The target is small ribosomal subunit protein bS6 from Katanobacteria: MCYNHSDMTKQYELLVIGDQEVEESQFIDDVSAVLLDHAAEINKKSVWGLRTLAYPIKKKNQGRYILFEFESKSPKQIEEIVKGLRIIEAILRFSVVSVKSK

The starting binder is a nanobody (VHH) of 120 residues: QVQLQESGGGLVQAGGSLRLSCAASGSTSSIDAMGWYRQAPGKEREFVAGIIGGSFPEYADSVKGRFTISRDNDTVYLQMNSLKPEDTAVYYCAALSRGDWRRPSEVDYWGQGTQVTVSS

Folding the sequences together gives this model.
């Protein structure tokens, strides 16, 4: 049987902005766990530290920026990842974008 | 170690456009953001635009709506439209692995610079 294109591995970038009050390594671990629980393959974690927000989010003027580069095999996995990230109270904002494969 | 090579600078009339390119080479896996700074004569080097990963751009207020940053792998581009004489500067490519790129002291790697001159 042939697989269709919707089952092919796709590349994603996740930018997560975390509350400055939460410990950095624990925050990274919590986000990573959501990705891994839904069979994402994490290729890179880029820790940016605290950055000033363009506008306040939940009355915060700074946030912890972390970029995740990961792979996923289906849109269903992305949908579940998004649901899991919404549960993490420490996240002020996140964005997931599909990117071109290398 | 990372090397940055800019290209695309030149002389253009006000209202014109230029496209800058910057290619990164070397140990590029540590670069999470790339961007552009500029320095006009008698002024300090200032942030122009940056992109986190390939998908998350940021701009200085003075260029929003006129400049567009994009990235393809280890090459970053700056499309500069509606150019004004005050955009005249040496434009520097920048790369960061961590920190606030709105602060030049936190940039890890700089290019050699490319001159952009906008005549009235």
């Amino acid at each position: 049987m042939c697989y269709n294109h919707s089952d092919m591995t796709k590349q994603y970038e996740l930018l997560v902005i975390g509350d400055q009050e939460v410990e950095e390594s624990q925050f990274i671990d919590d986000v990573s766990a959501v990705l891994l629980d839904h069979a994402a393959e994490i290729n890179k974690k880029s820790v940016w530290g605290l950055r000033t927000l363009a506008y306040p989010i939940k009355k915060k003027n700074q946030g912890r920026y972390i970029l995740f580069e990961f792979e996923s095999k289906s849109p269903k996995q992305i949908e579940e990842i998004v649901k899991g990230l919404r549960i993490i109270e420490a996240i002020l904002r996140f964005s997931v974008v599909s990117v071109k494969s290398k | 170690q990372v090397q940055l090579q800019e290209s695309g600078g030149g002389l253009v009339q006000a209202g014109g456009s230029l496209r800058l390119s910057c290619a990164a080479s070397g140990s590029t896996s540590s670069i999470d953001a790339m961007g552009w700074y500029r320095q006009a004569p008698g002024k300090e080097r200032e942030f122009v635009a940056g992109i986190i990963g390939g998908s998350f751009p940021e701009y200085a207020d003075s260029v929003k709506g006129r400049f567009t940053i994009s990235r393809d792998n280890d090459t970053v581009y700056l499309q500069m439209n509606s150019l004004k004489p005050e955009d005249t500067a040496v434009y520097y490519c920048a790369a960061l692995s961590r920190g606030d790129w709105r602060r030049p002291s936190e940039v890890d790697y700089w290019g050699q610079g490319t001159q952009v001159t906008v005549s009235s």

The site lies mostly on the target's β-strands, where W48, Y65, L15, L67 and V97 offer aromatic and aliphatic surface among the charged residues E13, K44 and R51. At the outset, the nanobody's CDR1 sits by target K44, S46 and W48, its CDR2 spans the area from E13 to R51, and its CDR3 meets W48 and R51. Residues are numbered sequentially along each chain, without an antibody numbering scheme. All structures and binding effects described here are computed, and none is measured.

The first step is S30R in CDR1, and predicted binding is unchanged. The serine only grazes target K44, and the arginine finds no lasting partner. A longer, charged side chain seems to make little difference at this fringe of the interface, so the starting design stays in place.

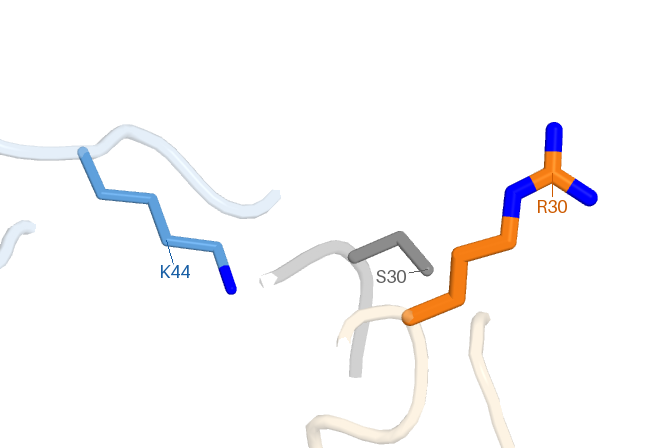
S30R beside target K44, with the old side chain in gray, the new one in orange and the target in blue. Throughout, dashed lines are the polar contacts of just the one model drawn; a bond that most other predictions lack is treated as absent in the text.

Next comes G53L+W101E, which ranks lower than the starting design. G53 in CDR2 lies just within reach of target E13 and L67, while W101 in CDR3 rests against target R51. The variant cannot be placed reliably on the target, so its contacts are unknown. Leucine may crowd the space at 53, or glutamate may be a poor substitute for a broad ring despite the positive charge nearby. Neither mutation is kept.

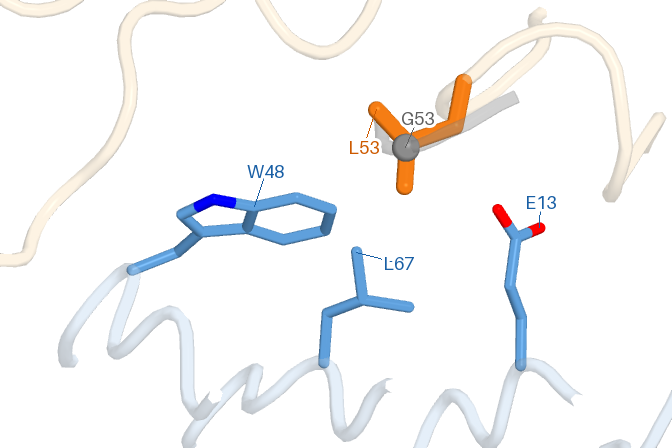
G53L with target E13, W48 and L67.

With S30R+G54R, computed binding goes up. R30 again has no stable contact, and position 54 in CDR2 makes the same backbone hydrogen bond to target E13 before and after. Since S30R did nothing alone, G54R is the likelier source of the gain, although the contacts do not show why. One possibility is that replacing a flexible glycine steadies the loop. This becomes the best design so far, and both mutations carry forward.

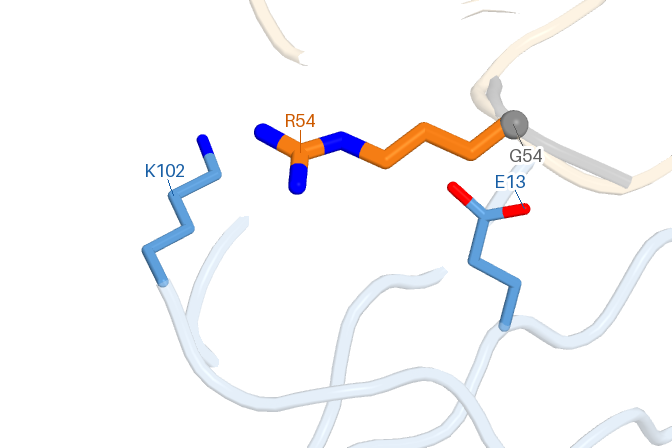
G54R with target E13 and K102.

D32T, in CDR1, is favored by the calculation. The aspartate forms a salt bridge with target K44 and a hydrogen bond to S46, and it lies against S46 and W48. Threonine gives up both polar interactions but keeps the packing, and binder W101 gains contact with target W48.

Why might losing a salt bridge help? In the starting model, D32 also sits close to the negative charge of target E69, and a carboxylate is costly to pull out of water. A neutral side chain plausibly suits this spot beside a tryptophan better. T32 joins the best design so far.

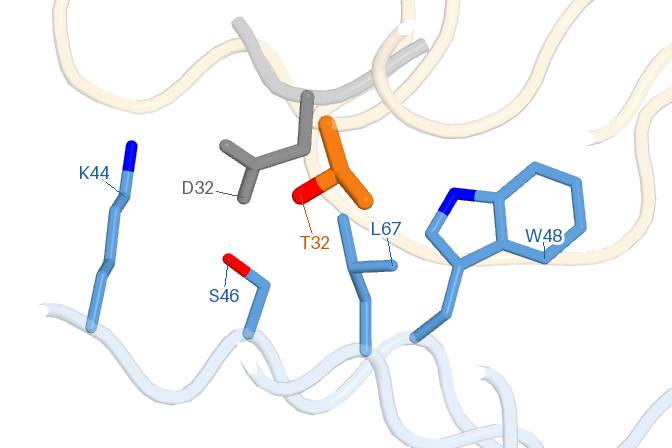
D32T among target K44, S46, W48 and L67.

G53I+L96G sharply reduces predicted binding. Beforehand, G53 only brushes target E13 and L67, and L96 in CDR3 has no persistent contact. Afterward there is no dependable model of the complex. This is the second setback involving a bulky residue at 53, which hints that room there is limited, but a glycine at 96 could also loosen CDR3. The pair is dropped.

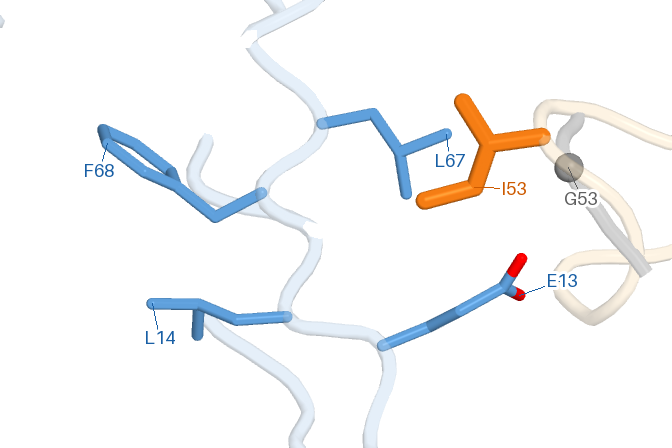
G53I, laid onto the earlier design's pose, with target E13, L14, L67 and F68.

The single mutation F56I in CDR2 ranks far lower than the best design so far. The phenylalanine ring contacts a broad patch made of target E13, L14, L15, L67, S95 and V97, and with isoleucine the nanobody has no convincing placement. Both residues are hydrophobic, so that property alone appears insufficient. The patch probably needs the reach and flat face of the ring, and F56 stays.

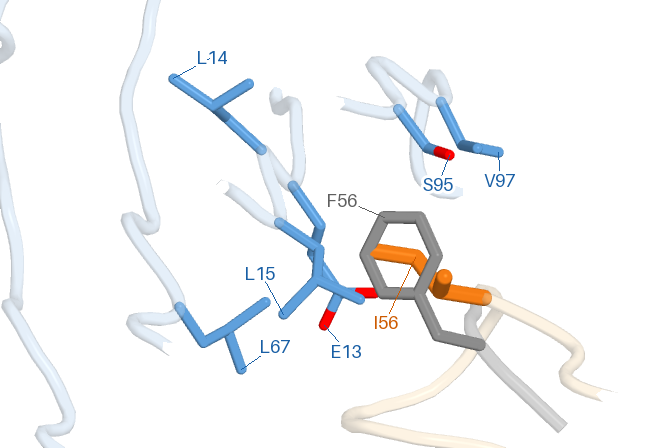
F56I with target E13, L14, L15, L67, S95 and V97.

T32N+F56A is strongly disfavored too. T32 had been lying against target S46 and W48, and F56 against its broad patch, but the new complex is too uncertain to read contacts from. Alanine removes the whole ring, which could well explain the loss given the previous step. The effect of asparagine cannot be separated out, and both mutations are discarded.

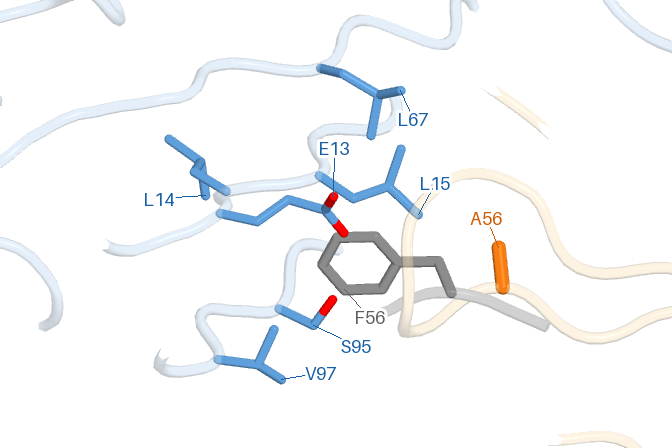
F56A with target E13, L14, L15, L67, S95 and V97.

R54L+W101Y leaves computed binding about level. In the best design so far, R54 touches target V99 and hydrogen bonds to the backbone of K100. Leucine trades these for contact with target E13 and retains the backbone hydrogen bond to that residue. At 101, tyrosine stays on target W48 but no longer reaches R51.

Other CDR3 contacts shift as well: binder L96 meets W48 as R98 leaves it, and binder D100 forms a salt bridge with R51. The gains and losses may simply cancel, and the pair is not carried forward.

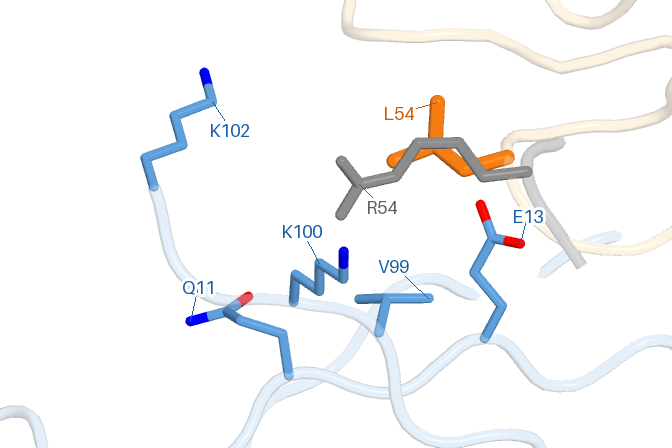
R54L with target Q11, E13, V99, K100 and K102.

R98K, in CDR3, also ranks about the same. Arginine makes a salt bridge with target E24 and lies along V47 and W48, whereas lysine keeps only W48. Binder I52 also loses contact with target L67. The lack of a penalty suggests that these interactions add little here, as is often true of salt bridges that compete with water. R98 remains.

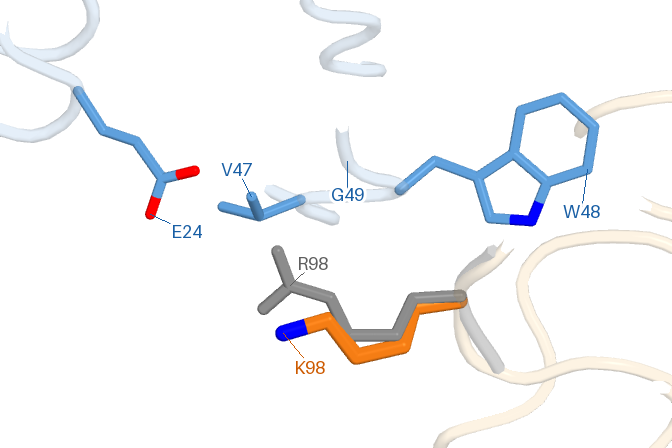
R98K with target E24, V47, W48 and G49.

After S29H in CDR1, predicted binding is unchanged. Position 29 hydrogen bonds to target K44 through its backbone, which histidine can do as readily as serine. Binder W101 loses its contact with target R51 at no apparent cost. The serine is retained.

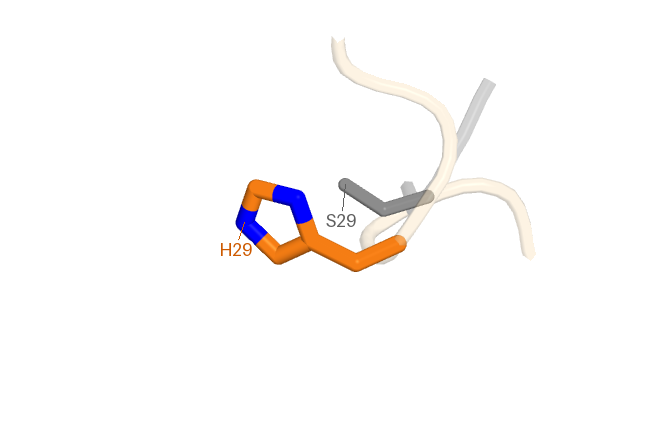
S29H, with no target residue close enough to be drawn.

A33G+R54I is expected to enhance affinity by a large margin. A33 in CDR1 sits against target W48, and glycine leaves only a faint contact there. I54 preserves the backbone hydrogen bond to target E13 and the contact with V99, while losing arginine's bond to the K100 backbone. Elsewhere, binder F56 parts from target L14, and binder W101 from target R51.

These changes are mostly losses, so the contacts do not explain the gain. Perhaps glycine lets the binder settle more comfortably around W48, or the compact, branched isoleucine is a better neighbor for V99 than a flexible arginine. Neither mutation is tested alone, and both enter the best design so far.

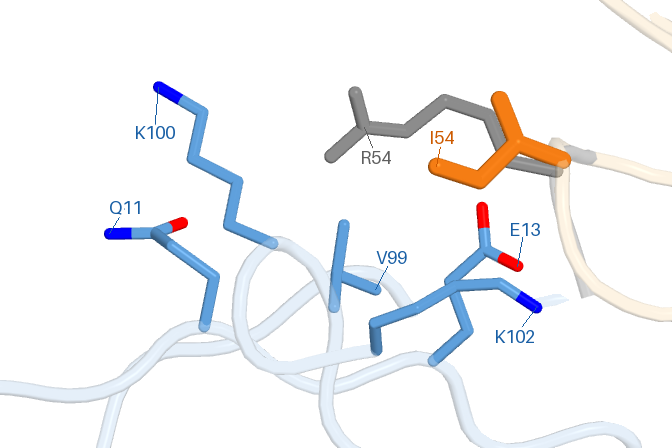
R54I with target Q11, E13, V99, K100 and K102.

With F56Y, computed binding goes down steeply. Tyrosine touches the same target residues as phenylalanine and adds hydrogen bonds to the backbone of E13, L15 and S95. Around it, binder I52 loses target L15 and binder D100 loses its packing against target R51, while binder R98 gains target V47 and binder R102 is no longer near the like charge of R51.

Extra hydrogen bonds need not be a net benefit. A buried hydroxyl must give up its water and find room, and here it may cost more than it returns. The design keeps phenylalanine.

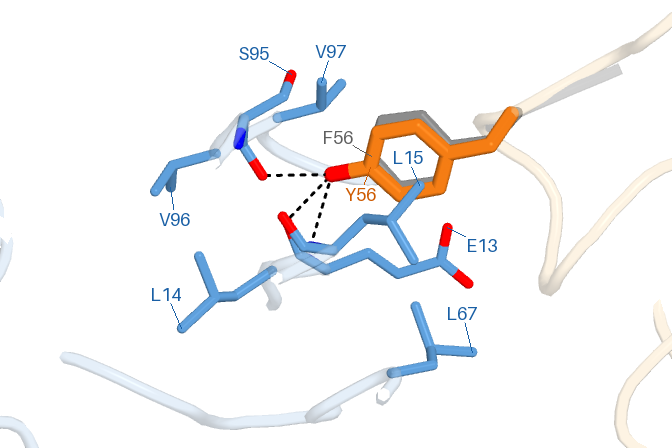
F56Y with target E13, L14, L15, L67, S95, V96 and V97.

T32I+W101Y improves predicted binding. Each new residue keeps its predecessor's partners: target S46 and W48 for I32, and W48 for Y101. Binder R102 gains a hydrogen bond to the backbone of target T52, while binder S29 loses its bond to K44 and R98 its contact with W48.

Isoleucine has threonine's branched shape without the hydroxyl, so it may offer a better nonpolar surface to W48. The smaller ring at 101 could also help CDR3 adjust. W101Y appeared earlier in a neutral pair, but that does not isolate its effect. The two carry forward together as the best design so far.

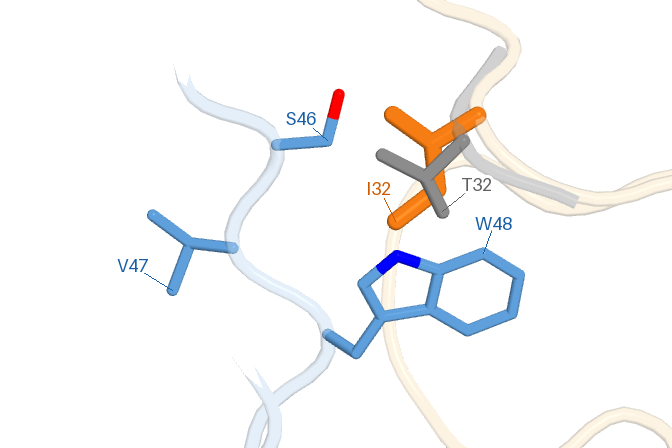
T32I with target S46, V47 and W48.

I32M+I52F ranks far lower. Methionine still reaches target S46 and W48. In CDR2, however, I52 had spanned target L15, W48, Y65 and L67, and phenylalanine holds only L15 and W48. New backbone hydrogen bonds from binder S29 to K44 and G99 to W48 do not make up the difference. The lost contacts suggest that a rigid ring fits poorly at 52, though the flexible methionine may share the blame. Both isoleucines stay.

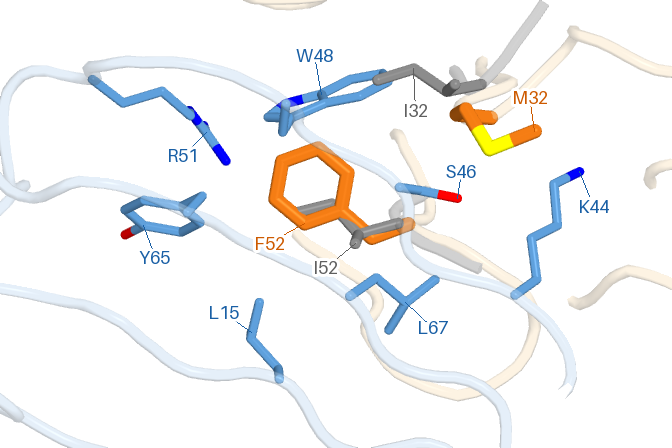
I52F and I32M with target L15, K44, S46, W48, R51, Y65 and L67.

The calculation disfavors F56Y+Y101L. Y56 hydrogen bonds to the backbone of target E13 and S95 and to the S95 side chain, but its packing against E13 is gone. L101 maintains the contact with target W48. As with F56Y alone, binder I52 loses target L15, so the added hydroxyl may again be disturbing the neighboring fit. Leucine's own contribution is unclear, and the pair is set aside.

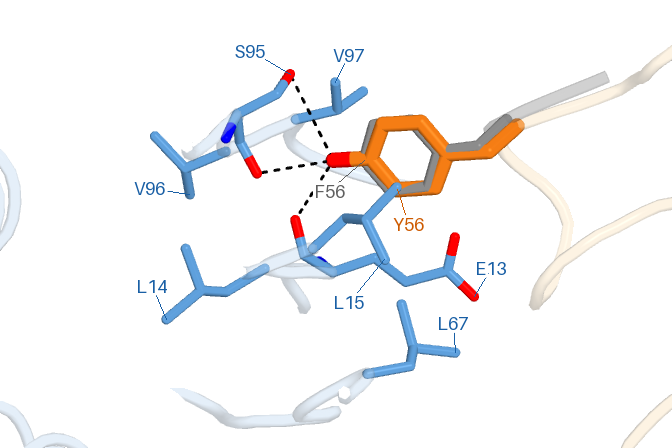
F56Y shown with target E13, L14, L15, L67, S95, V96 and V97.

I32E+G53L is expected to reduce affinity greatly. Where isoleucine simply lay against target S46 and W48, glutamate recreates much of the original aspartate's arrangement: a salt bridge with K44, a hydrogen bond to S46, contact with W48 and a negative charge close to E69. L53 presses against target E13, L67 and E69, where glycine made only glancing contacts.

Meanwhile, binder F56 loses target L67 and picks up L14, binder I52 loses L15, and binder R98 loses its salt bridge with E24. Charge repulsion at 32 and crowding at 53 are both plausible causes, and neither mutation is adopted.

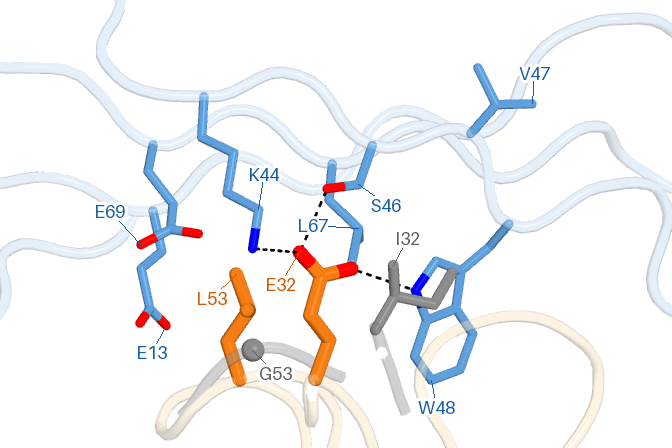
I32E and G53L with target E13, K44, S46, V47, W48, L67 and E69.

The best design overall is S30R+D32I+A33G+G54I+W101Y. It ranks far above the start in predicted binding, and its interface is modelled with confidence. Its sequence is: QVQLQESGGGLVQAGGSLRLSCAASGSTSRIIGMGWYRQAPGKEREFVAGIIGISFPEYADSVKGRFTISRDNDTVYLQMNSLKPEDTAVYYCAALSRGDYRRPSEVDYWGQGTQVTVSS

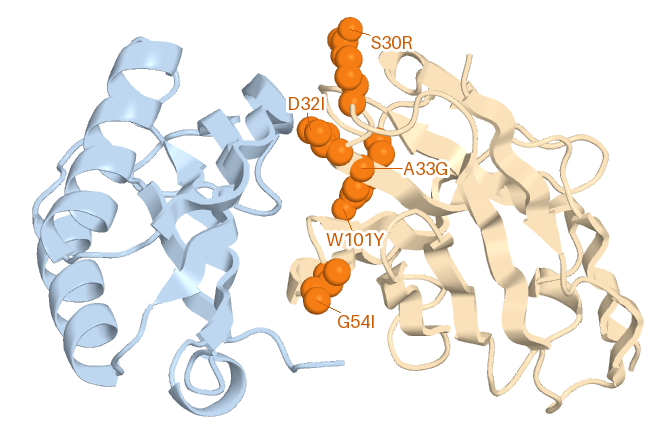
The whole final complex, with the target in pale blue, the binder in pale orange and the side chains that differ from the start as orange spheres.

What the predictions favor against this target is a closely fitted hydrophobic center in CDR2. The clearest preference is phenylalanine at binder position 56, over target L15, L67, S95 and V97, since isoleucine and tyrosine each do much worse as single mutations. Beside it, I52 links target L15, W48, Y65 and L67, and glycine appears to suit 53, although the evidence for both comes from paired mutations. Isoleucine is favored at 54, next to target V99, in combination with glycine at 33.

Target W48 is the other focus. The best model surrounds it with a neutral, branched residue at binder position 32, along with L96 and Y101, while binder G99 pairs with its backbone. Polar contacts complete the interface: binder I54 and S55 hydrogen bond to target E13, binder E58 and D100 form salt bridges with target R51, and binder R102 and R103 hydrogen bond to target T52. Binder positions 29, 30 and 98 tolerate the substitutions tried.

The predictions argue against an acidic residue at 32, bulk at 53, an aromatic ring at 52, and shrinking or hydroxylating F56. On this surface they favor preserving the nonpolar fit over adding a hydrogen bond or salt bridge that disturbs it.